Researcher: The target is a DUF4240 domain-containing protein from Sebaldella, possibly just one domain of it: MKRQSWTEFRKNIEKVIKEFGLSDKLKSVNITQIENIDRKFMQSFVEGGKQSAKFYGWIWEYLKDEISWGKHSPDYKKTSEIIRYTAGSTDEDLYIIFTQTYREKEKFWYYEGRTDAMITVIEETPGIDEFYIFDKKFTWLLGQNHHDVIFATGNEKTERLKKGFEIYG

The starting binder is a nanobody, numbered sequentially along its chain: QVKLEESGGGLVQAGRSLRLSCAASEHISNIQIMGWFRQAPGKERESVAVILIAIDFTSYADSVKGRFTISRDNAKKTLYLQMNSLKPEDTAVYYCAARRTTGSGGRSWGQGTQVTVSS

Computed backbone of the complex, before any changes:
């Protein structure tokens, strides 16, 4: 397994985790697990399914199964409320992929932890323009692309996203 | 499976315009994602323009942004790509693609239509 060197983007994520006291709620995934988690993510949520497959665009263009989509005017507080509502009340540990698509194309930074900590990092970290939140059994996915479109698939999350937009959108 | 048929390609002089059409076998309400892709000789296929049907959201490749416009006519079950200010580097086979809202079977592709832009 090749360890990725930290970029400024990755360092900014870690700075926010420390500054907001989130170290016991959100941490980077163990490097020995990244390849397996990435493979399962791609197989579970992405048409074509393989980590090494070349995509002719963006991952969110190739999400499989039924997808709910939503977009509102740029407003991070609305985004946070919609994400929180859609993910649900969670003591559950989840995975998140953070990306900075404009500077680090195809670099995915895998973290695990709680939704409230993920939201804080999304709100406070410069450069996060795309992210994917998913459960550790790979049954549902919730994310936002770099055009501020929020999307969800799997389990009840498609209906929850629609309802979240009705309430907060 | 959604069946897709592209038309409107041809030879065109640089700086001119073309409009591509893609006729679908199903009503657009059954489709969640449609788009245009292209493949130039010796190059990999690339996304040109995508529309998320439910929210009427469009996204474009940087190389065509401001010049190309994706649109649709639900009554005619047709997707369009308006290509303005064409350049020789836009020369490629253009493909329409679509994926249903429900059901199995991933993305459906058309057979493609050739666009050749002469200088």
């Amino acid at each position: 397994m090749k360890r990725q060197s930290w970029t400024e983007f990755r360092k900014n994520i870690e700075k926010v985790i420390k500054e907001f006291g989130l170290s016991d709620k959100l941490k980077s995934v163990n490097i020995t697990q990244i390849e397996n988690i990435d493979r399962k993510f791609m197989q579970s949520f992405v048409e074509g399914g393989k980590q090494s497959a070349k995509f002719y665009g963006w991952i969110w263009e190739y999400l499989k199964d039924e997808i709910s989509w939503g977009k509102h005017s740029p407003d991070y507080k609305k985004t946070s409320e919609i994400i929180r509502y859609t993910a649900g009340s969670t003591d559950e540990d989840l995975y998140i992929i953070f990306t900075q698509t404009y500077r680090e194309k195809e670099k995915f930074w895998y973290y695990e932890g709680r939704t409230d900590a993920m939201i804080t990092v999304i709100e406070e970290t410069p450069g996060i323009d795309e992210f994917y939140i998913f459960d550790k059994k790979f049954t549902w996915l919730l994310g936002q692309n770099h055009h501020d479109v929020i999307f969800a698939t799997g389990n009840e999350k498609t209906e929850r996203l629609k309802k979240g937009f009705e309430i907060y959108g | 499976q959604v069946k897709l048929e592209e038309s409107g390609g041809g030879l065109v002089q640089a700086g001119r315009s073309l409009r591509l059409s893609c006729a679908a076998s199903e009503h657009i309400s059954n489709i969640q994602i449609m788009g245009w892709f292209r493949q130039a000789p010796g190059k990999e296929r690339e996304s040109v323009a995508v529309i998320l049907i439910a929210i009427d959201f469009t996204s474009y490749a940087d190389s065509v942004k401001g010049r190309f416009t994706i649109s649709r006519d639900n009554a005619k079950k047709t997707l369009y790509l308006q290509m303005n200010s064409l350049k020789p580097e836009d020369t490629a086979v253009y493909y329409c693609a679509a994926r249903r809202t429900t059901g199995s079977g991933g993305r459906s592709w058309g057979q493609g239509t050739q666009v050749t832009v002469s200088s």

Where does it sit?

Modeller: On a patch of loops, strands and helix that includes the target's W60, E61, W69, K71, H147 and V149. The binder's CDR1 and CDR2 meet at target W69, CDR2 extends to H147, and CDR3 reaches E47 and the stretch from E61 to D65. All structures and outcomes here are computational predictions, not laboratory measurements.

Researcher: Which way does affinity move with Q32L/T102D?

Modeller: Sharply downward, in the prediction. In CDR1, Q32 hydrogen-bonds to the backbone of target D65 and I67, which leucine's side chain cannot do. In CDR3, T102 only grazes target E66, where aspartate might be repelled. The mutant has no reliable placement, and either edit could be responsible.

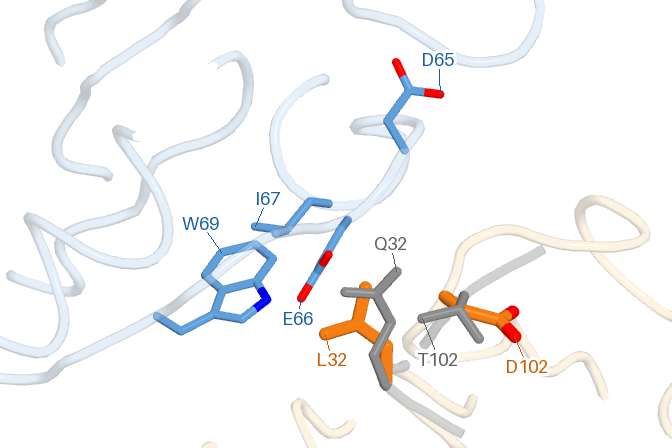
Q32L/T102D near target D65, E66, I67 and W69, with old side chains gray, new ones orange and target residues blue. Each close-up shows one of several predicted models, with close polar atoms joined by dashes; only those that persist from model to model count as bonds in the text.

Researcher: Is binding impaired by R99I?

Modeller: Yes, it is predicted to be. R99, in CDR3, forms a salt bridge with target E47, lies against K64 and D65, and hydrogen-bonds to the D65 backbone. Isoleucine offers neither charge nor a side-chain donor, which probably explains why the model cannot dock it confidently.

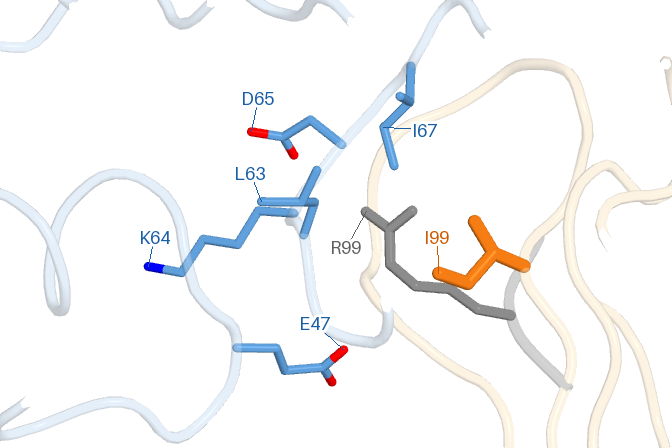
R99I with target E47, K64, D65 and I67.

Researcher: Does I33R/S59K do anything to binding?

Modeller: Yes, it greatly weakens predicted binding. I33, in CDR1, rests on target W69, while S59, in CDR2, hydrogen-bonds to target H147. Two long, charged side chains may be hard to accommodate there, but no dependable complex emerges to show which matters.

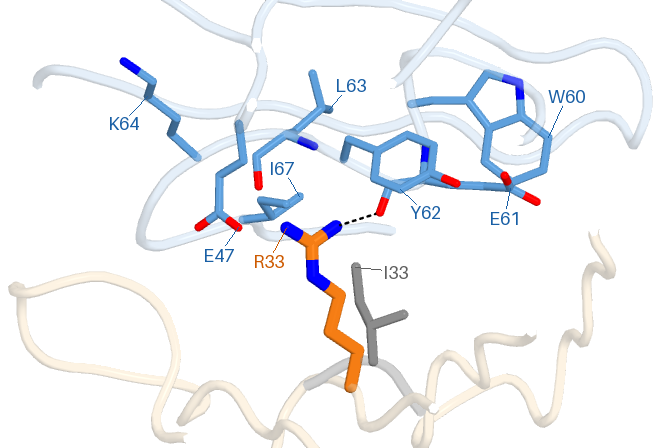
I33R with target W60, E61, Y62 and I67.

Researcher: Does R99K gain or lose affinity?

Modeller: It gains computed affinity and becomes the best design so far. Lysine keeps the salt bridge to target E47 and the bond to the D65 backbone, and leans on I67 in place of K64 and D65. The binder's R107 loses its own bridge to E47. Given the isoleucine result, positive charge seems useful at 99, and the slimmer lysine may fit better.

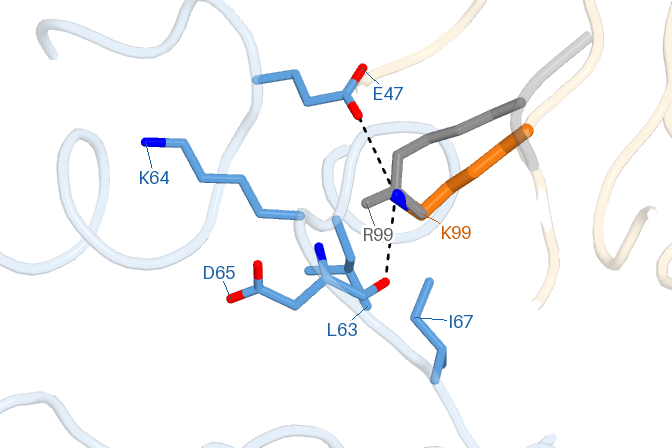
R99K with target E47, K64, D65 and I67.

Researcher: What would you expect from adding I33M/S59Y?

Modeller: Expect much stronger binding; this is now the best design so far. M33 retains the contact with target W69. Where serine bonded to target H147, tyrosine spans W60, E61 and H147 and hydrogen-bonds to E61. The binder also gains contacts from F37 to E61 and L52 to V149, while its Q32 leaves I67 and bonds to W69. Tyrosine's wider reach is a plausible cause, but methionine may contribute.

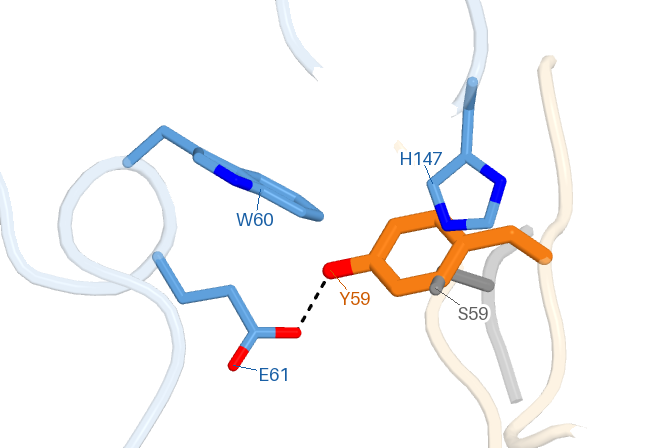
S59Y with target W60, E61 and H147.

Researcher: Does F57R weaken binding?

Modeller: Yes, severely, by the prediction. The F57 ring in CDR2 lies against target K71, H147 and V149. Arginine removes that nonpolar face and would bring positive charge near K71, which may be why no convincing bound arrangement is found.

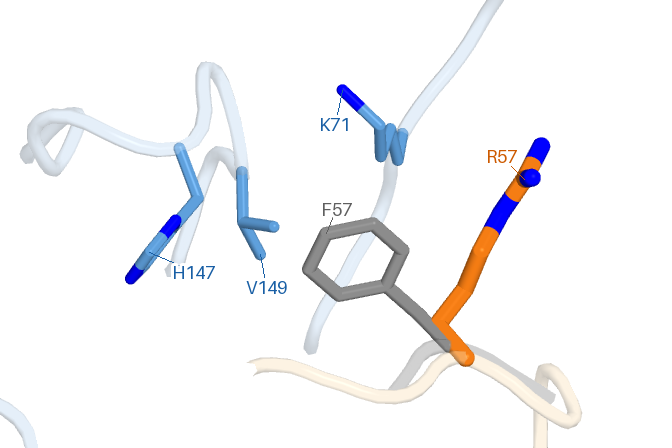
F57R, laid onto the earlier design's pose, with target K71, H147 and V149.

Researcher: In which direction does Q32I/M33V take affinity?

Modeller: The modelled affinity falls. Both new residues touch target W69, but isoleucine cannot keep glutamine's hydrogen bond to it, and valine is shorter than methionine. Lost polarity, lost reach or both could account for the drop.

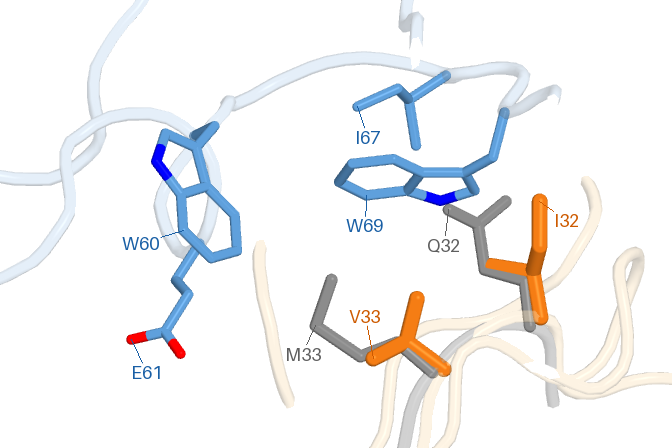
Q32I/M33V with target W60, E61, I67 and W69.

Researcher: Does Y59H/G103A impair binding?

Modeller: Yes, the predicted loss is large. Histidine still touches target W60 and H147 and hydrogen-bonds to E61 and H147, but no longer nestles against E61. The binder's F37 and L52 lose their contacts with target E61 and V149, although its R107 regains the E47 bridge. Position 103, in CDR3, stays peripheral, so I suspect the smaller ring, though alanine could also constrain the loop.

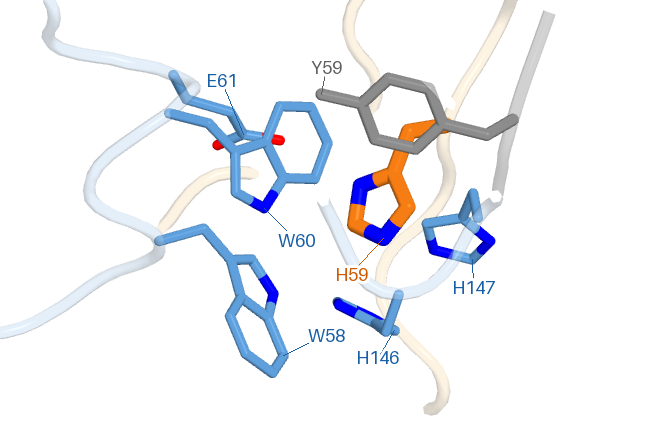
Y59H with target W58, W60, E61 and H147.

Researcher: Does S104A affect binding at all?

Modeller: Not really; it is predicted to be neutral, and is not kept. S104, in CDR3, only brushes target K64 and D65, and alanine makes no lasting contact. There is apparently little to lose here.

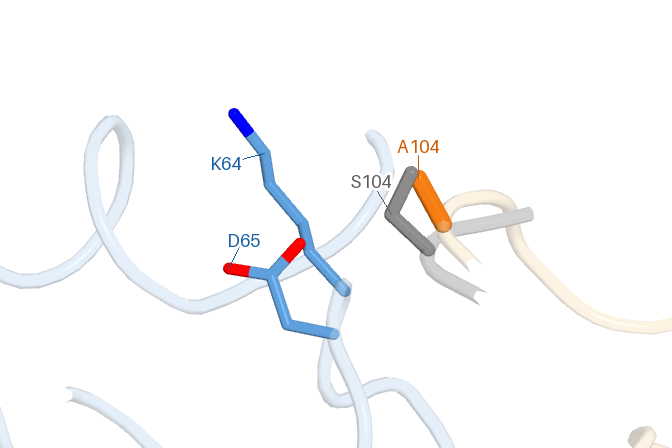
S104A with target K64 and D65.

Researcher: Explain whether Q32Y gains or loses against the best design so far.

Modeller: It loses predicted affinity. Tyrosine lies against target I67 and W69 but gives up the hydrogen bond to W69. The binder's K99 also loses its hold on I67 and the K64 backbone. Added bulk seems a poor substitute for glutamine's well-placed amide.

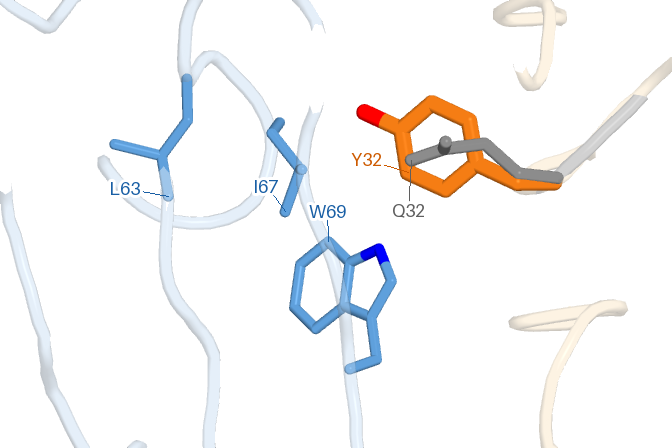
Q32Y with target L63, I67 and W69.

Researcher: What should I expect with F57L?

Modeller: Expect weaker binding. Leucine keeps the contact with target K71 but misses H147 and V149. Being hydrophobic is apparently not enough; phenylalanine's broad ring reaches all three.

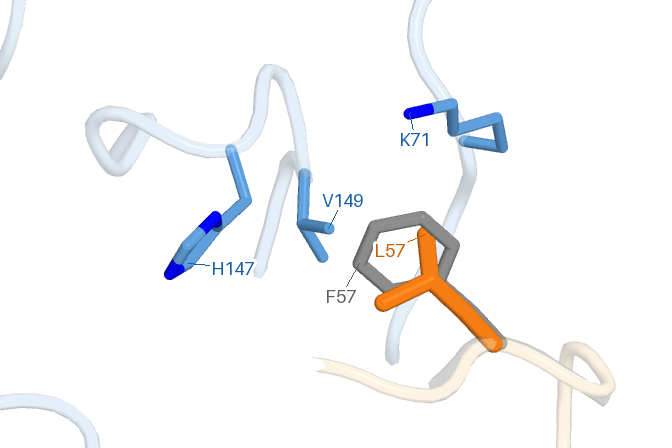
F57L with target K71, H147 and V149.

Researcher: Does S104T weaken binding?

Modeller: No, computed binding looks unaffected, and serine stays. Threonine skims target K64 and D65 just as serine does, so its extra methyl seems to find nothing useful.

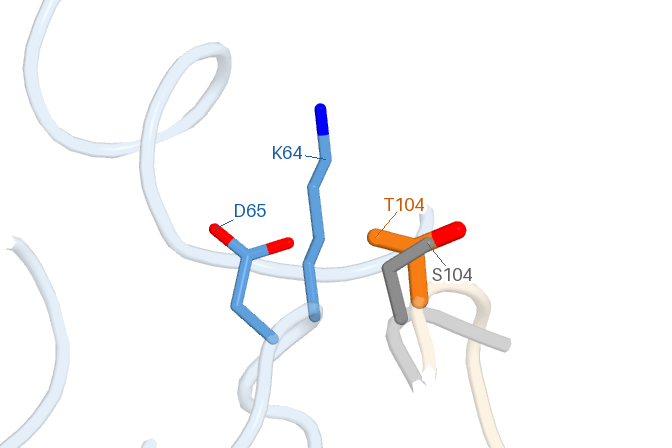
S104T with target K64 and D65.

Researcher: Where does affinity go with Y59R?

Modeller: Far down, in the model. Arginine still touches target W60, E61 and H147, and even forms a salt bridge with E61, while the binder's R107 regains its bridge to E47. However, the binder's F37 and R107 no longer press against E61, and its L52 leaves V149. I infer that tyrosine's shape supports the surrounding fit, and that charge pairing cannot replace it.

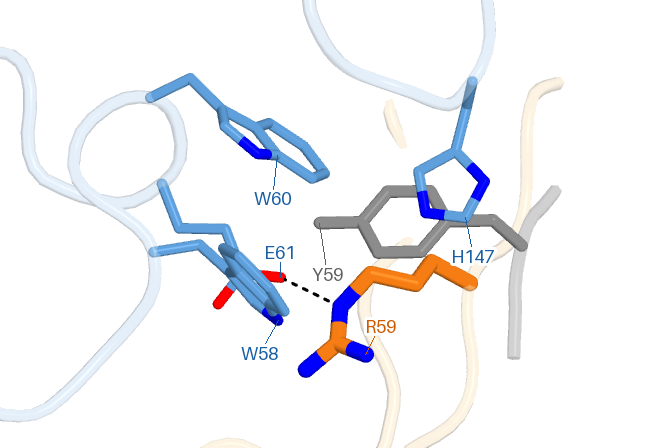
Y59R with target W58, W60, E61 and H147.

Researcher: Is binding impaired by R107H?

Modeller: No, it is predicted to be preserved, and the edit is not carried forward. Like arginine at this CDR3 position, histidine touches target Y62, hydrogen-bonds to the E61 backbone and bonds through its own backbone to E47. It trades close contact with E61 for another bond to E47. Arginine itself appears dispensable.

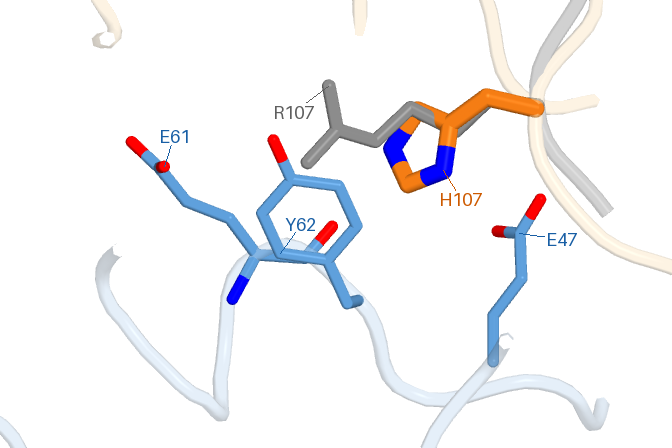
R107H with target E47, E61 and Y62.

Researcher: Does Y59W make any difference?

Modeller: Yes, it weakens modelled binding. Tryptophan reproduces tyrosine's contacts with target W60, E61 and H147, including the hydrogen bond, but the binder's L52 loses V149. The larger ring may shift CDR2, though the contacts explain this only partly.

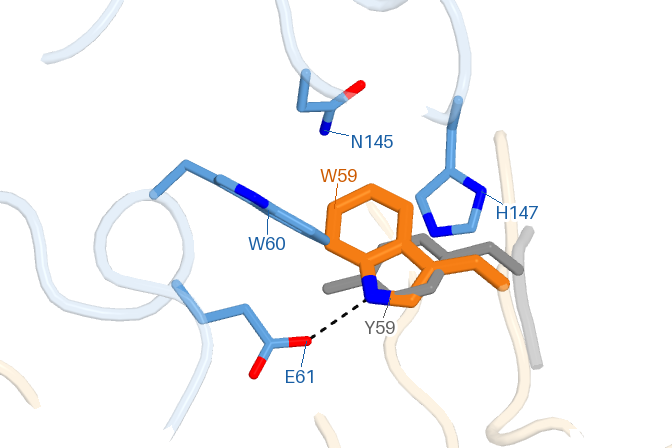
Y59W with target W60, E61, N145 and H147.

Researcher: Does S104D/R107Y gain or lose affinity?

Modeller: It gains in the prediction and becomes the best design so far. D104 has no persistent partner. Y107 keeps the contact with target Y62 and the bond to the E61 backbone, but drops the bond to E47. The binder's Q32 and T101 pick up target I67 and E66, while its I55 and K99 shed contacts. These exchanges do not clearly explain the gain, and neither edit can be credited alone.

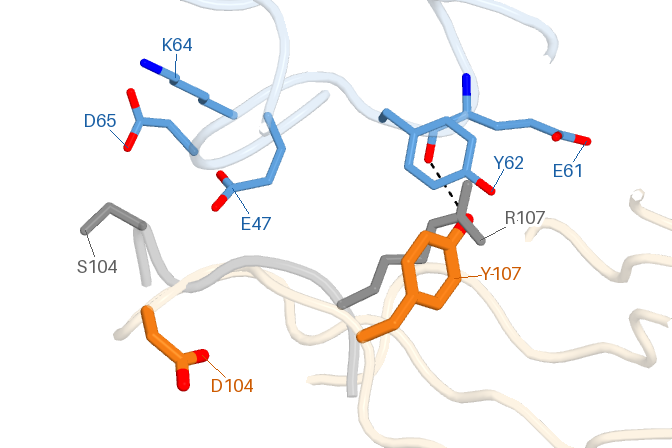
S104D/R107Y with target E47, E61, Y62, K64 and D65.

Researcher: What would you expect from L52Y/Y59F?

Modeller: Expect far weaker binding. L52, in CDR2, fits against target W69 and V149, where tyrosine may be too bulky. Phenylalanine at 59 lacks the hydroxyl that bonds to target E61. The model cannot place this mutant with confidence, so both explanations remain open.

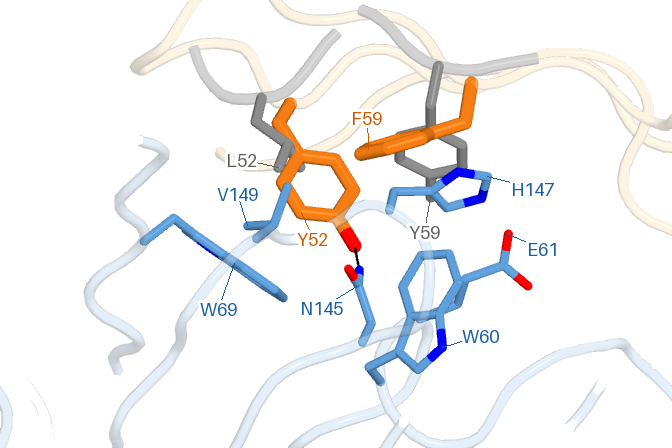
L52Y/Y59F with target W60, E61, W69, H147 and V149.

Researcher: Which design comes out best overall?

Modeller: The one carrying I33M/S59Y/R99K/S104D/R107Y, which has a confidently modelled interface and is predicted to bind far better than the start: QVKLEESGGGLVQAGRSLRLSCAASEHISNIQMMGWFRQAPGKERESVAVILIAIDFTYYADSVKGRFTISRDNAKKTLYLQMNSLKPEDTAVYYCAAKRTTGDGGYSWGQGTQVTVSS

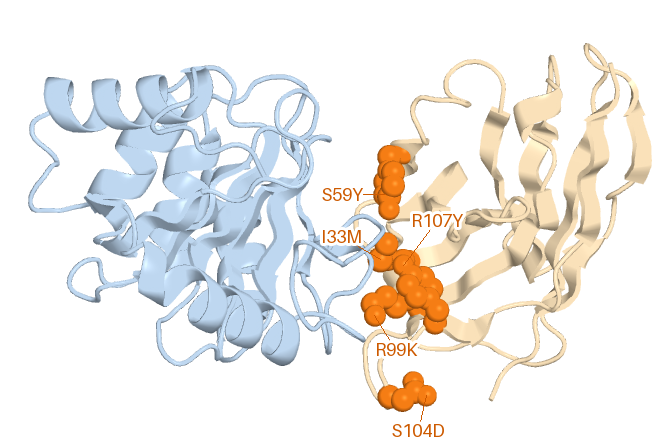
The whole final complex, with the target pale blue, the binder pale orange and side chains that differ from the start as orange spheres.

Researcher: So what does this target want from a binder?

Modeller: The predictions favor two well-fitted aromatic rings in CDR2: phenylalanine at 57 across target K71, H147 and V149, and tyrosine at 59 against W60 and H147, hydrogen-bonded to E61. Around target W69, they favor a polar glutamine at 32, with nonpolar M33, L52 and I55 alongside, though those three are not tested individually.

In CDR3, lysine is preferred at 99, where it ends up bonding to the target's L63 backbone. Position 107 accepts arginine, histidine or tyrosine, each touching target Y62 and bonding to the E61 backbone, while peripheral position 104 tolerates several small residues.

The predictions argue against arginine at 57 or 59, leucine at 57, tryptophan at 59, and replacing the polar side chains at 32 or 99 with greasy or aromatic ones like those tried. Here, a new salt bridge is a poor trade if the neighbouring close contacts loosen.